Nanobody substitutions at a helix and sheet surface of a DUF4878 domain-containing protein

A phenylalanine projecting from a helix marks the site considered here, on a DUF4878 domain-containing protein from Actinomycetota. The binder is a nanobody of 126 residues. Its structures are computed, and every statement about binding rests on a prediction of the interface, with nothing measured.

Target sequence: MRRKPTALALAVALAAAFAACGESDQEQAREVAQDYVEASNEGDFEAVCELYSQQFIEELGVGDCAAFVEENSSGAESELELVDVRAREDVATADIDIVSEGGGPIRVGLRMELNDADEWEIVSLQ

Starting nanobody: QVQLQESGGGLVQAGGSLRLSCAASGSDLRKYAVGWYRQAPGKEREFVAGIRVLGGTNYADSVKGRFTISRDNAKNTVYLQMNSLKPEDTAVYYCAVQKPKGGGSLSWDPEDMDYWGQGTQVTVSS

Folding the sequences together gives this model.
């Protein structure tokens, strides 16, 4: 009648979830930021749009996300460099330098959030 | 409706630097392409520098390499860093915004801008 290790399993599962999420989230957020930088530098604007949250795309108010990114971002005429990524809980920020011809480097921030599937998505630019 | 307020103008010697700020209220600047314009006495208002919604930048040839536009969306503010100033940079500087439509060319013509700031005087002495 005493075969249920219920209390012990619950405590272990909760502790493991908290510990694992912090470090894995930092690495996953960095990977999304790096994918953004690489896709942007390659001029693969469809790939850039796949990293955006659906809500962010809707807030842009456009029917063709890739065309909008091409016309409103640095495009292929500049070089993006990932500088830093910081994740806390379900929010992350990436600092990116944009180096282009004709001006000094510009620092842009990516704000990323975890979605319901535990995937990092870009939700705005800072 | 967005309100724009420029600051940071003043008197500076040739070769010096100034940083102009354009602070917005009433709307979120991250939705807008933001431009700096200037008007010297007896001249038409001219484009100086612009930053698009996703970080793309444009500069007038006369300021390339000396001026840098940047955006801080957390502060709802756009900056114009002006280095190596010359007497011919003397003008009233205005910020202005437009909401890009996506999928088309973005024009920096003053008549295509939706809202204007009040202006800040920059005077560069010999």
């Amino acid at each position: 009648m005493r075969r249920k290790p219920t209390a012990l399993a619950l405590a272990v599962a909760l502790a493991a979830a908290f510990a694992a999420c912090g470090e894995s989230d930092q690495e996953q957020a960095r990977e999304v930021a790096q994918d953004y930088v690489e896709a942007s530098n390659e001029g693969d604007f469809e790939a850039v749009c796949e990293l955006y949250s659906q809500q962010f795309i809707e807030e842009l108010g456009v029917g063709d996300c890739a065309a909008f990114v091409e016309e409103n971002s640095s495009g292929a005429e500049s070089e993006l460099e990932l500088v830093d990524v910081r994740a806390r809980e379900d929010v992350a920020t990436a600092d990116i330098d944009i180096v282009s011809e004709g001006g000094g480097p510009i620092r842009v921030g990516l704000r990323m959030e975890l979605n319901d599937a535990d995937e990092w998505e870009i939700v705005s630019l800072q | 409706q967005v309100q724009l307020q420029e600051s940071g103008g003043g008197l500076v010697q040739a070769g010096g630097s100034l940083r102009l700020s354009c602070a917005a209220s009433g709307s979120d600047l991250r939705k807008y392409a933001v431009g700096w314009y200037r008007q010297a006495p007896g001249k038409e208002r001219e484009f100086v520098a612009g930053i698009r919604v996703l970080g793309g930048t444009n500069y007038a040839d006369s300021v390339k390499g000396r001026f840098t536009i940047s955006r801080d969306n957390a502060k709802n503010t756009v900056y114009l860093q002006m280095n190596s100033l010359k007497p011919e940079d003397t003008a009233v500087y205005y910020c202005a915004v437009q909401k890009p439509k996506g999928g088309g060319s973005l024009s920096w013509d003053p008549e295509d801008m939706d809202y204007w700031g009040q202006g800040t005087q920059v005077t560069v002495s010999s």

Both chains are numbered sequentially, without an antibody numbering scheme. The phenylalanine is target Phe68, which shares its helix with Val69, Glu71, Asn72 and Ser73. Strands carrying Ile98, Val108 and Leu125 lie nearby, as does a glycine-rich loop at 102–104. The nanobody initially meets the helix with CDR2 and CDR3, and the loop with Tyr59 and its framework. Substitutions always refer to the nanobody, and each variant is compared with the parent sequence, the best design up to that point.

1. L54F/G102S ranks far lower than the starting sequence. In the parent, CDR2 Leu54 lies against target Phe68, Val69, Asn72, Ser73 and Leu125 and shares a backbone hydrogen bond with Asn72, while CDR3 Gly102 only grazes the target. The variant has no reliable pose, so the contacts cannot show why the pair fares poorly here.

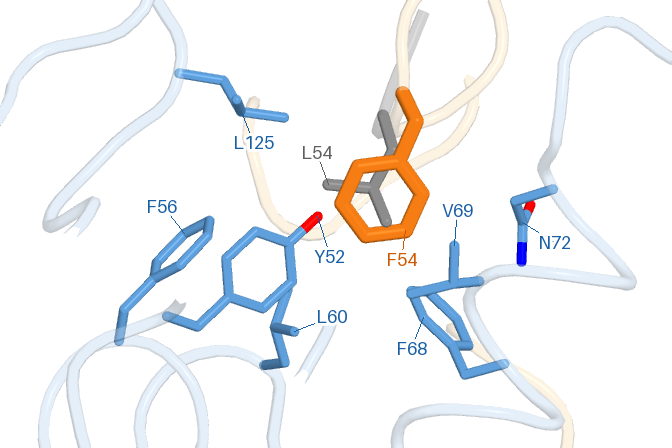
L54F beside target Phe68, Val69 and Leu125, with the old side chain in gray, the new one in orange and target residues in blue. Dashes in these pictures mark polar contacts in a single prediction; a bond that most other predictions lack is treated as absent in the text.

2. With R52G/G102K, predicted affinity falls steeply. Arg52 of CDR2 normally rests on target Asn72 and donates a hydrogen bond to the Glu71 backbone. Glycine has no side chain to do this, and the lysine adds bulk and charge near target Val62 and Phe68. Either could explain why no convincing complex emerges.

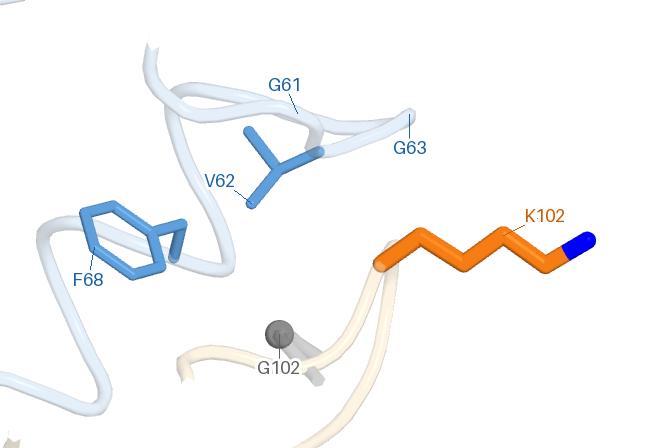
G102K near target Val62 and Phe68.

3. G102N/G104V causes a large decrease in predicted affinity. The backbone of nanobody Gly104 hydrogen-bonds to target Glu71 in the parent. A β-branched valine may restrict this glycine-rich stretch of CDR3, although the variant cannot be placed with confidence and the asparagine may also contribute.

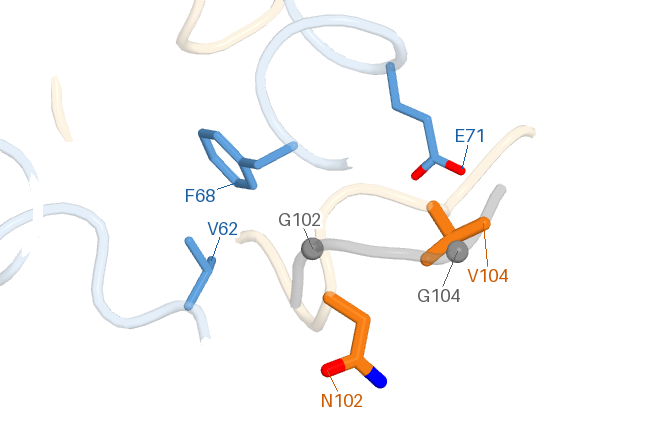
G102N/G104V laid onto the parent's pose, near target Val62, Phe68 and Glu71.

4. L54F/G55F ranks higher and becomes the parent sequence. Phe54 keeps most of the leucine's partners and adds target Tyr52 and Leu60. Position 55, previously limited to a backbone bond with Asn72, now lays a ring against target Ile98, Val108 and Leu125. Nanobody residues 54–56 give up their backbone bonds to Asn72, and Gly65 its bond to target Gly102, but Arg52 reaches target Ser74 and Ala76 and Thr57 pairs with the Glu77 backbone. The added nonpolar burial probably outweighs the losses.

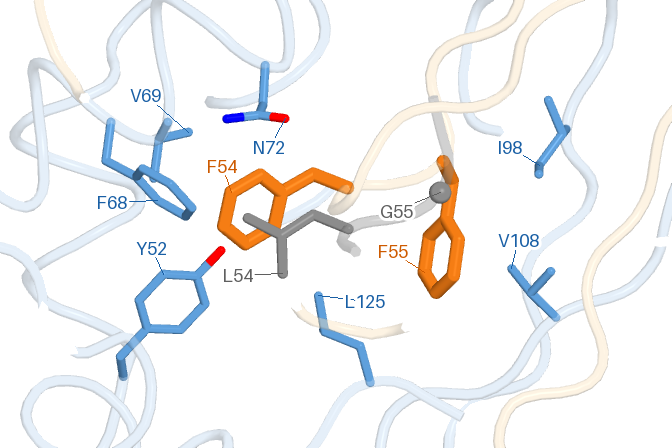
L54F/G55F among target Tyr52, Phe68, Ile98, Val108 and Leu125.

5. Predicted affinity drops sharply with I51P/P100G, which has no dependable pose. CDR2 Ile51 only brushes target Ile98, whereas CDR3 Pro100 sits against Phe68 and Asn72. Proline at 51 may distort the strand entering CDR2, and glycine at 100 would remove both a packing surface and a restraint on CDR3.

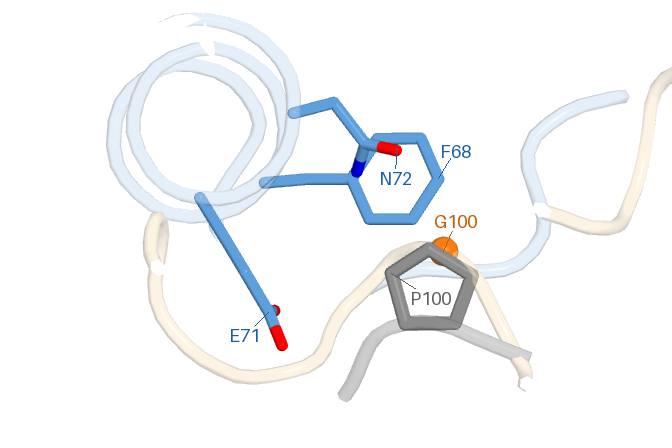
P100G laid onto the parent's pose, by target Phe68, Glu71 and Asn72.

6. F54L/G104S raises predicted affinity, and both substitutions are carried forward. Leu54 recovers target Ser73, and the backbone bonds from residues 54–56 to Asn72 return, at the expense of the contacts made by Arg52 and Thr57 with target Ser74, Ala76 and Glu77. Ser104, like the glycine, scarcely meets Glu71. Restored backbone bonding with Phe55 retained is a plausible explanation, though the two substitutions are not separated.

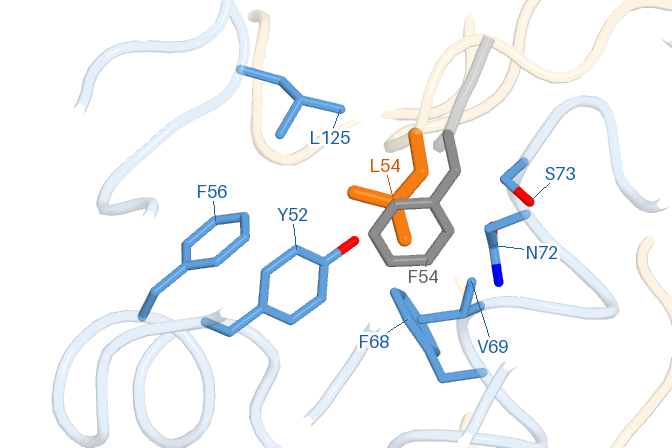
F54L beside target Phe68, Val69, Asn72, Ser73 and Leu125.

7. T57I/Y59K ranks far below the parent. Ile57 is as marginal as the threonine, just reaching target Ile106. The larger change is at CDR2 position 59, where tyrosine rests on target Glu101 and Gly102 but lysine hardly reaches Gly102. Framework Thr68 also loses its hydrogen bond to the target Gly104 backbone. A flat ring seems to support this loop better than a flexible, charged chain.

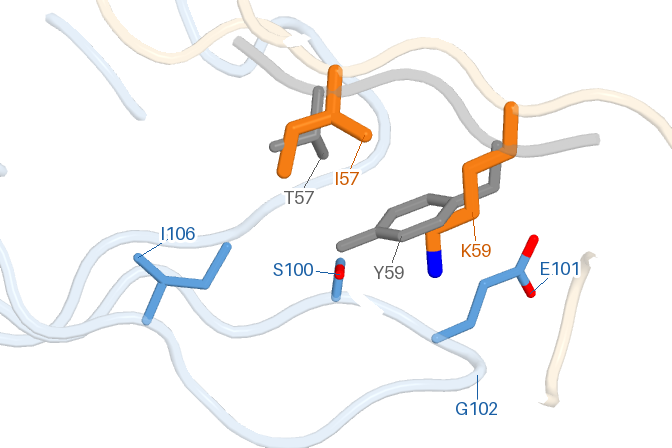
T57I/Y59K near target Ser100, Glu101, Gly102 and Ile106.

8. For F55Y/Y59N, predicted affinity decreases greatly. Tyr55 keeps the backbone bond to Asn72 but leaves the phenylalanine's partners, target Val108, Leu125 and Gln126, for Ser73, Leu80 and Ile98, and gains a hydrogen bond to Ser40. Asn59 makes no lasting contact, and nanobody Thr68 again loses its bond. The cost could come from burying a hydroxyl, releasing the target loop, or both.

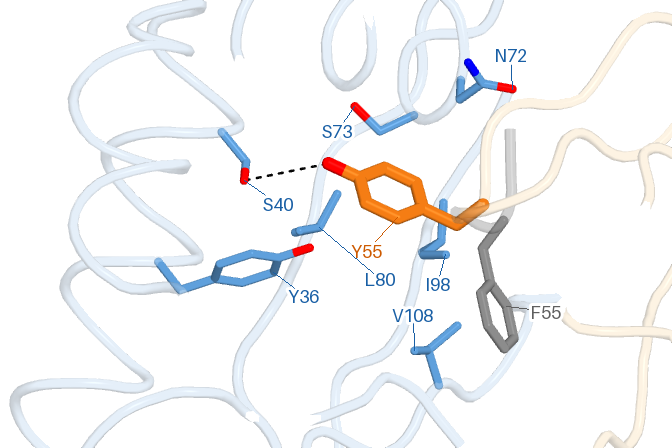
F55Y among target Ser40, Asn72, Ser73, Leu80 and Ile98.

9. F55G/P100E brings a steep fall in predicted affinity and leaves the pose uncertain. It removes the ring covering target Val108 and Leu125 and replaces the proline against Phe68 with a carboxylate. Both changes take away nonpolar contact, and the added negative charge may be unwelcome on an acidic target.

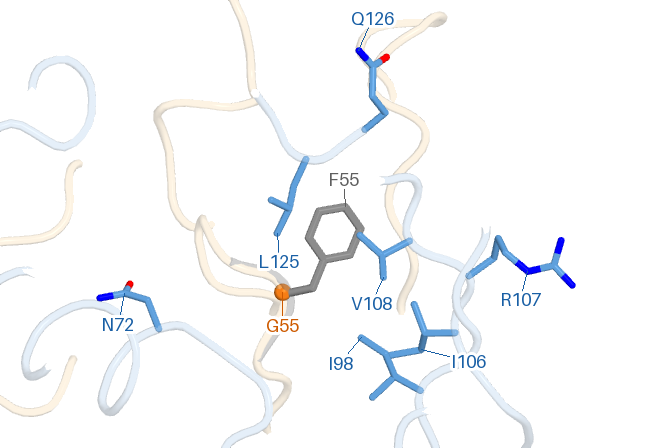
F55G laid onto the parent's pose, by target Ile98, Val108, Leu125 and Gln126.

10. G56L/Y59K ranks much lower, with no credible arrangement of the two chains. In the parent, CDR2 Gly56 bonds to the backbone of target Asn72, a close approach that may leave little room for leucine. The variant also repeats the lysine of variant 7, so the effect cannot be assigned to position 56 alone.

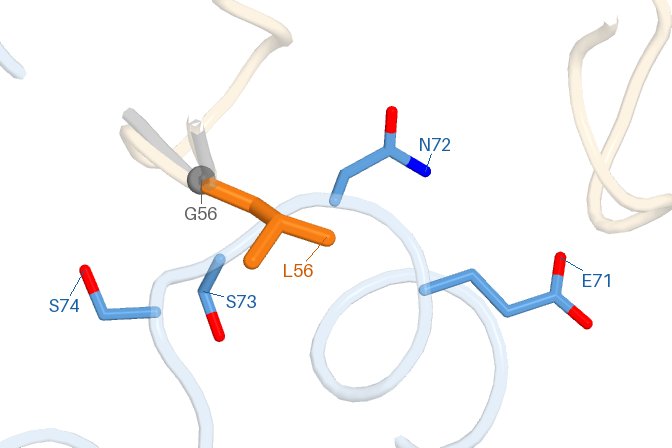
G56L laid onto the parent's pose, alongside target Glu71 to Ser74.

11. L54F/G102S increases predicted affinity and gives a new parent sequence. The pose shifts: Phe54 lies on target Phe68, Val69, Asn72 and Leu125 without the leucine's backbone bond, and Ser102 lightly touches Val62, Phe68 and Glu71. Nanobody Arg52 moves from Glu71 and Asn72 to Ser74 and Ala76, Val53 leaves Phe68, and Ile51 settles on Ile98. Phe55 now occupies a pocket of target Tyr36, Leu80, Ile98, Val108, Leu110 and Leu125. The same pair ranks far lower in variant 1, so its effect depends on Phe55, Ser104 or both being present.

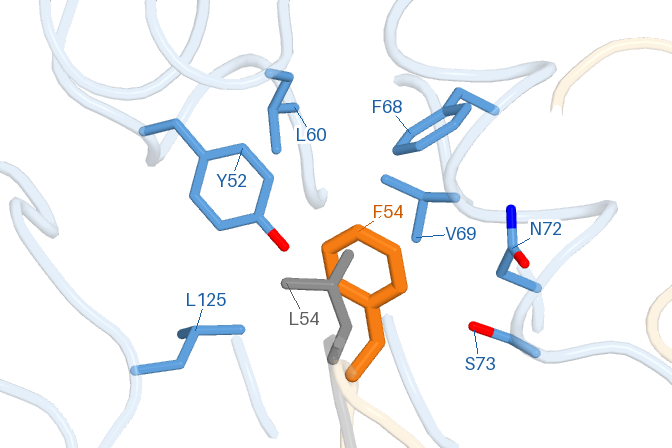
L54F among target Phe68, Val69, Asn72 and Leu125.

12. Under I51W/G56K, predicted affinity falls a long way. Nanobody Ile51 now contacts target Ile98, and Gly56 passes close to Ala76 and Ser78. Much larger side chains on either side of the CDR2 tip could crowd this approach, but the model offers no trustworthy pose to confirm it.

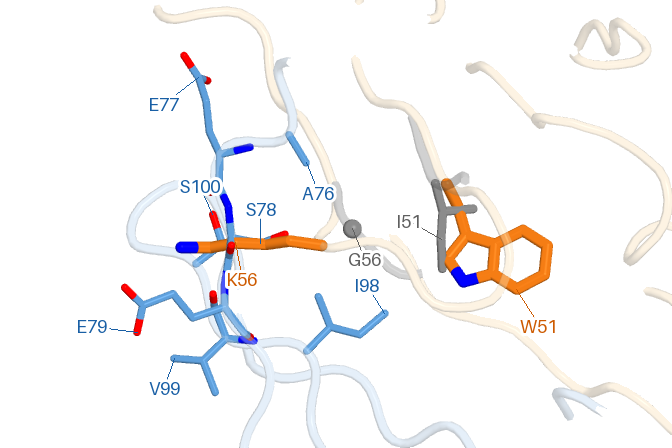
I51W/G56K laid onto the parent's pose, near target Ala76, Ser78 and Ile98.

13. Y59A/G103I also ranks far lower and lacks a well-defined complex. Alanine removes the ring that lies on target Gly102 and Gly103. In the nanobody's CDR3, isoleucine replaces a glycine whose backbone bonds to target Glu71, and its branching may disfavor the conformation that this bond requires.

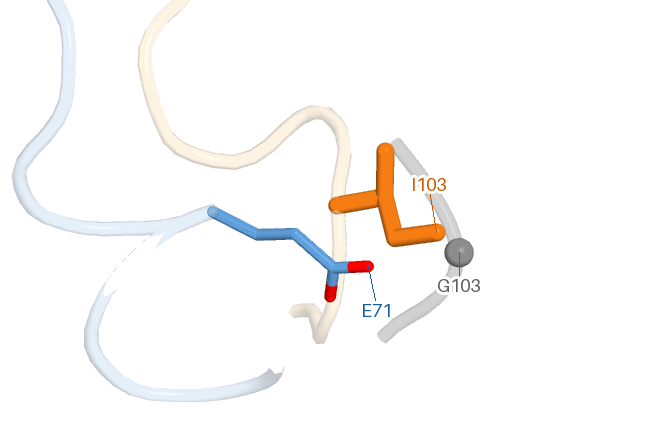
G103I laid onto the parent's pose, next to target Glu71.

14. A large decrease in predicted affinity follows F55S/Y59L, for which no pose is secure. Serine is too small and polar to fill the pocket around target Leu80, Ile98 and Val108. Leucine keeps position 59 hydrophobic but lacks a flat face for the glycine loop. The loss of either ring might account for the result.

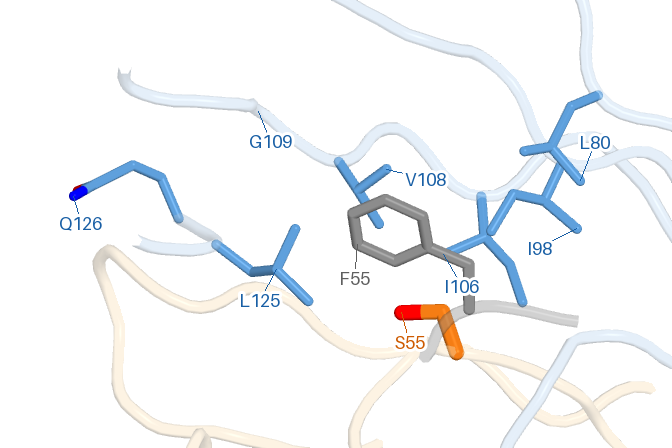
F55S laid onto the parent's pose, facing target Leu80, Ile98, Val108 and Leu125.

15. G56S/S102A ranks far beneath the parent sequence. Ser56 gains a hydrogen bond to the target Asn72 backbone, and Ala102 packs against Ala67 and Phe68. Nanobody Arg52 and Val53 pick up Asn72, and Phe54 meets target Phe56. However, Ile51 loses target Ile98, Phe54 loses Leu125 and Phe55 loses Tyr36. The new contacts appear to unseat the hydrophobic side chains of CDR2, which may matter more.

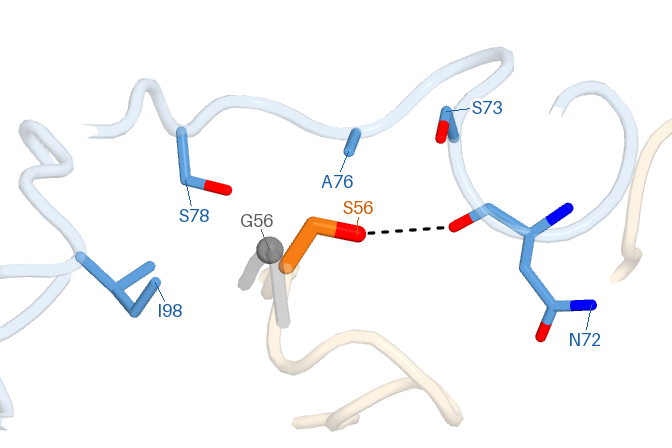
G56S near target Asn72, Ala76 and Ser78.

16. Predicted affinity is greatly reduced by P100V/L106A. Val100 retains target Phe68 and adds Asn72, and CDR3 Ala106 keeps the leucine's backbone bond to Glu71. Framework Lys64 moves from target Gly102 to a salt bridge with Glu101, whose backbone also bonds to Gly65, while Ile51 loses Ile98 and Tyr59 loses target Gly103. The local contacts do not explain so large a fall, which may reflect an altered CDR3 shape.

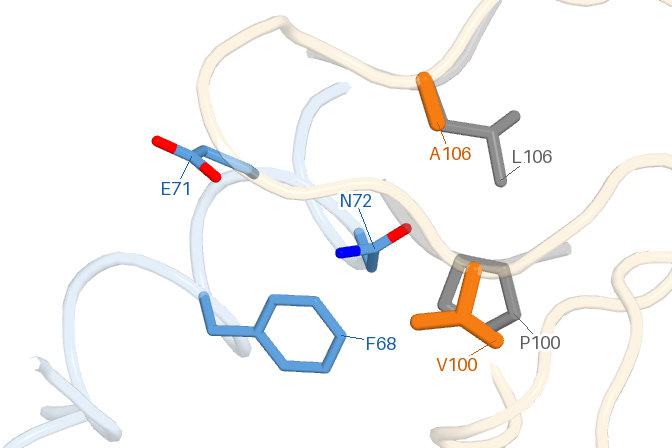
P100V/L106A by target Phe68, Glu71 and Asn72.

17. N58V/L106K lowers predicted affinity severely, and no reliable pose remains. CDR2 Asn58 hydrogen-bonds to the backbone of target Gly75, which a valine side chain cannot do. Lysine could in principle keep the backbone bond from position 106 to Glu71, so any harm there would probably come through the conformation of CDR3.

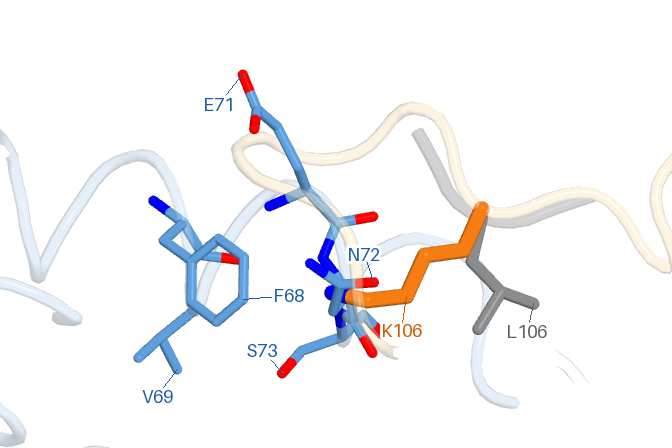
L106K laid onto the parent's pose, near target Phe68, Glu71 and Asn72.

18. Y59Q/L106H ranks much lower than the parent. Glutamine replaces the ring on target Gly102 and Gly103, and histidine makes the CDR3 residue beside Glu71 more polar. With the complex poorly determined, the loss cannot be divided between them, although both positions recur among the low-ranking variants.

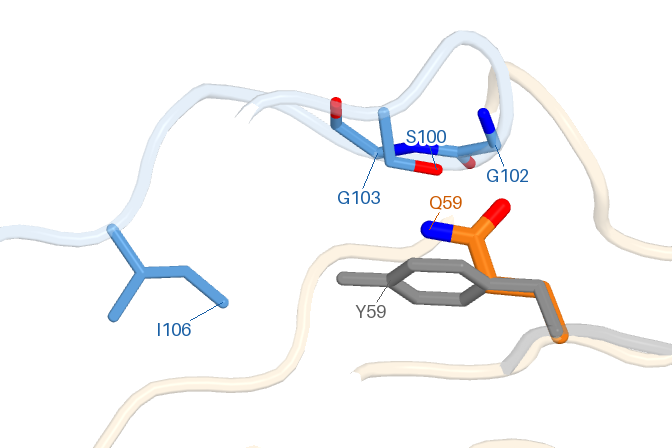
Y59Q laid onto the parent's pose, by target Ser100, Gly102, Gly103 and Ile106.

The best design overall is variant 11, which carries L54F/G55F/G102S/G104S relative to the start. It ranks far higher than the starting nanobody, and its interface is predicted with confidence.

Final nanobody: QVQLQESGGGLVQAGGSLRLSCAASGSDLRKYAVGWYRQAPGKEREFVAGIRVFFGTNYADSVKGRFTISRDNAKNTVYLQMNSLKPEDTAVYYCAVQKPKSGSSLSWDPEDMDYWGQGTQVTVSS

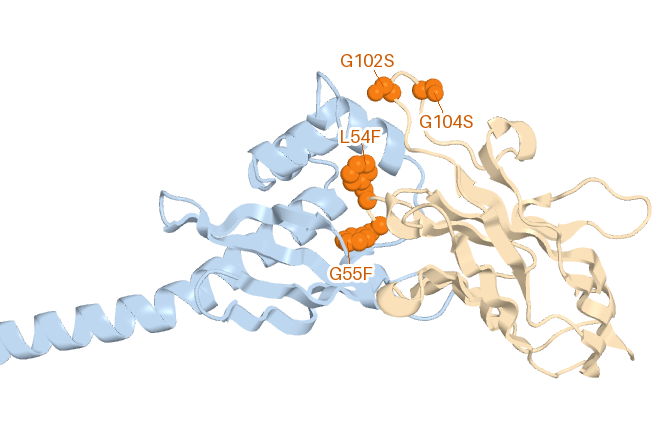
The final complex, with the target in pale blue, the nanobody in pale orange and the side chains that differ from the start as orange spheres.

For this target, the predictions favor a hydrophobic CDR2 tip set between the helix and the strands. Phenylalanine at nanobody position 55, shared by every improved variant, fills the pocket around target Ile98, Val108 and Leu125. Position 54 needs a large nonpolar side chain against Phe68 and Val69, with leucine or phenylalanine preferred according to the surrounding sequence. Ile51 on target Ile98 and Pro100 on Phe68 extend this packing.

Around that core, the predictions favor recognition of the target's backbone. Nanobody Arg52, Thr57 and Asn58 bond to the loop from Ser74 to Ser78. Tyr59 and framework residues 64, 65 and 68 hold the glycine-rich loop, with Lys64 also forming a salt bridge to Glu77. In CDR3, Gly103 and Leu106 bond to Glu71 through their main chains, and serine is accommodated at 102 and 104.

The changes to avoid are a small or polar residue at 55, any of the side chains tried in place of Gly56, replacement of Tyr59, Pro100 or Leu106, and bulky residues at 102–104. All were tested in pairs, so these individual preferences are inferences. Added hydrogen bonds or salt bridges do not rescue predicted affinity in the variants where existing packing is lost.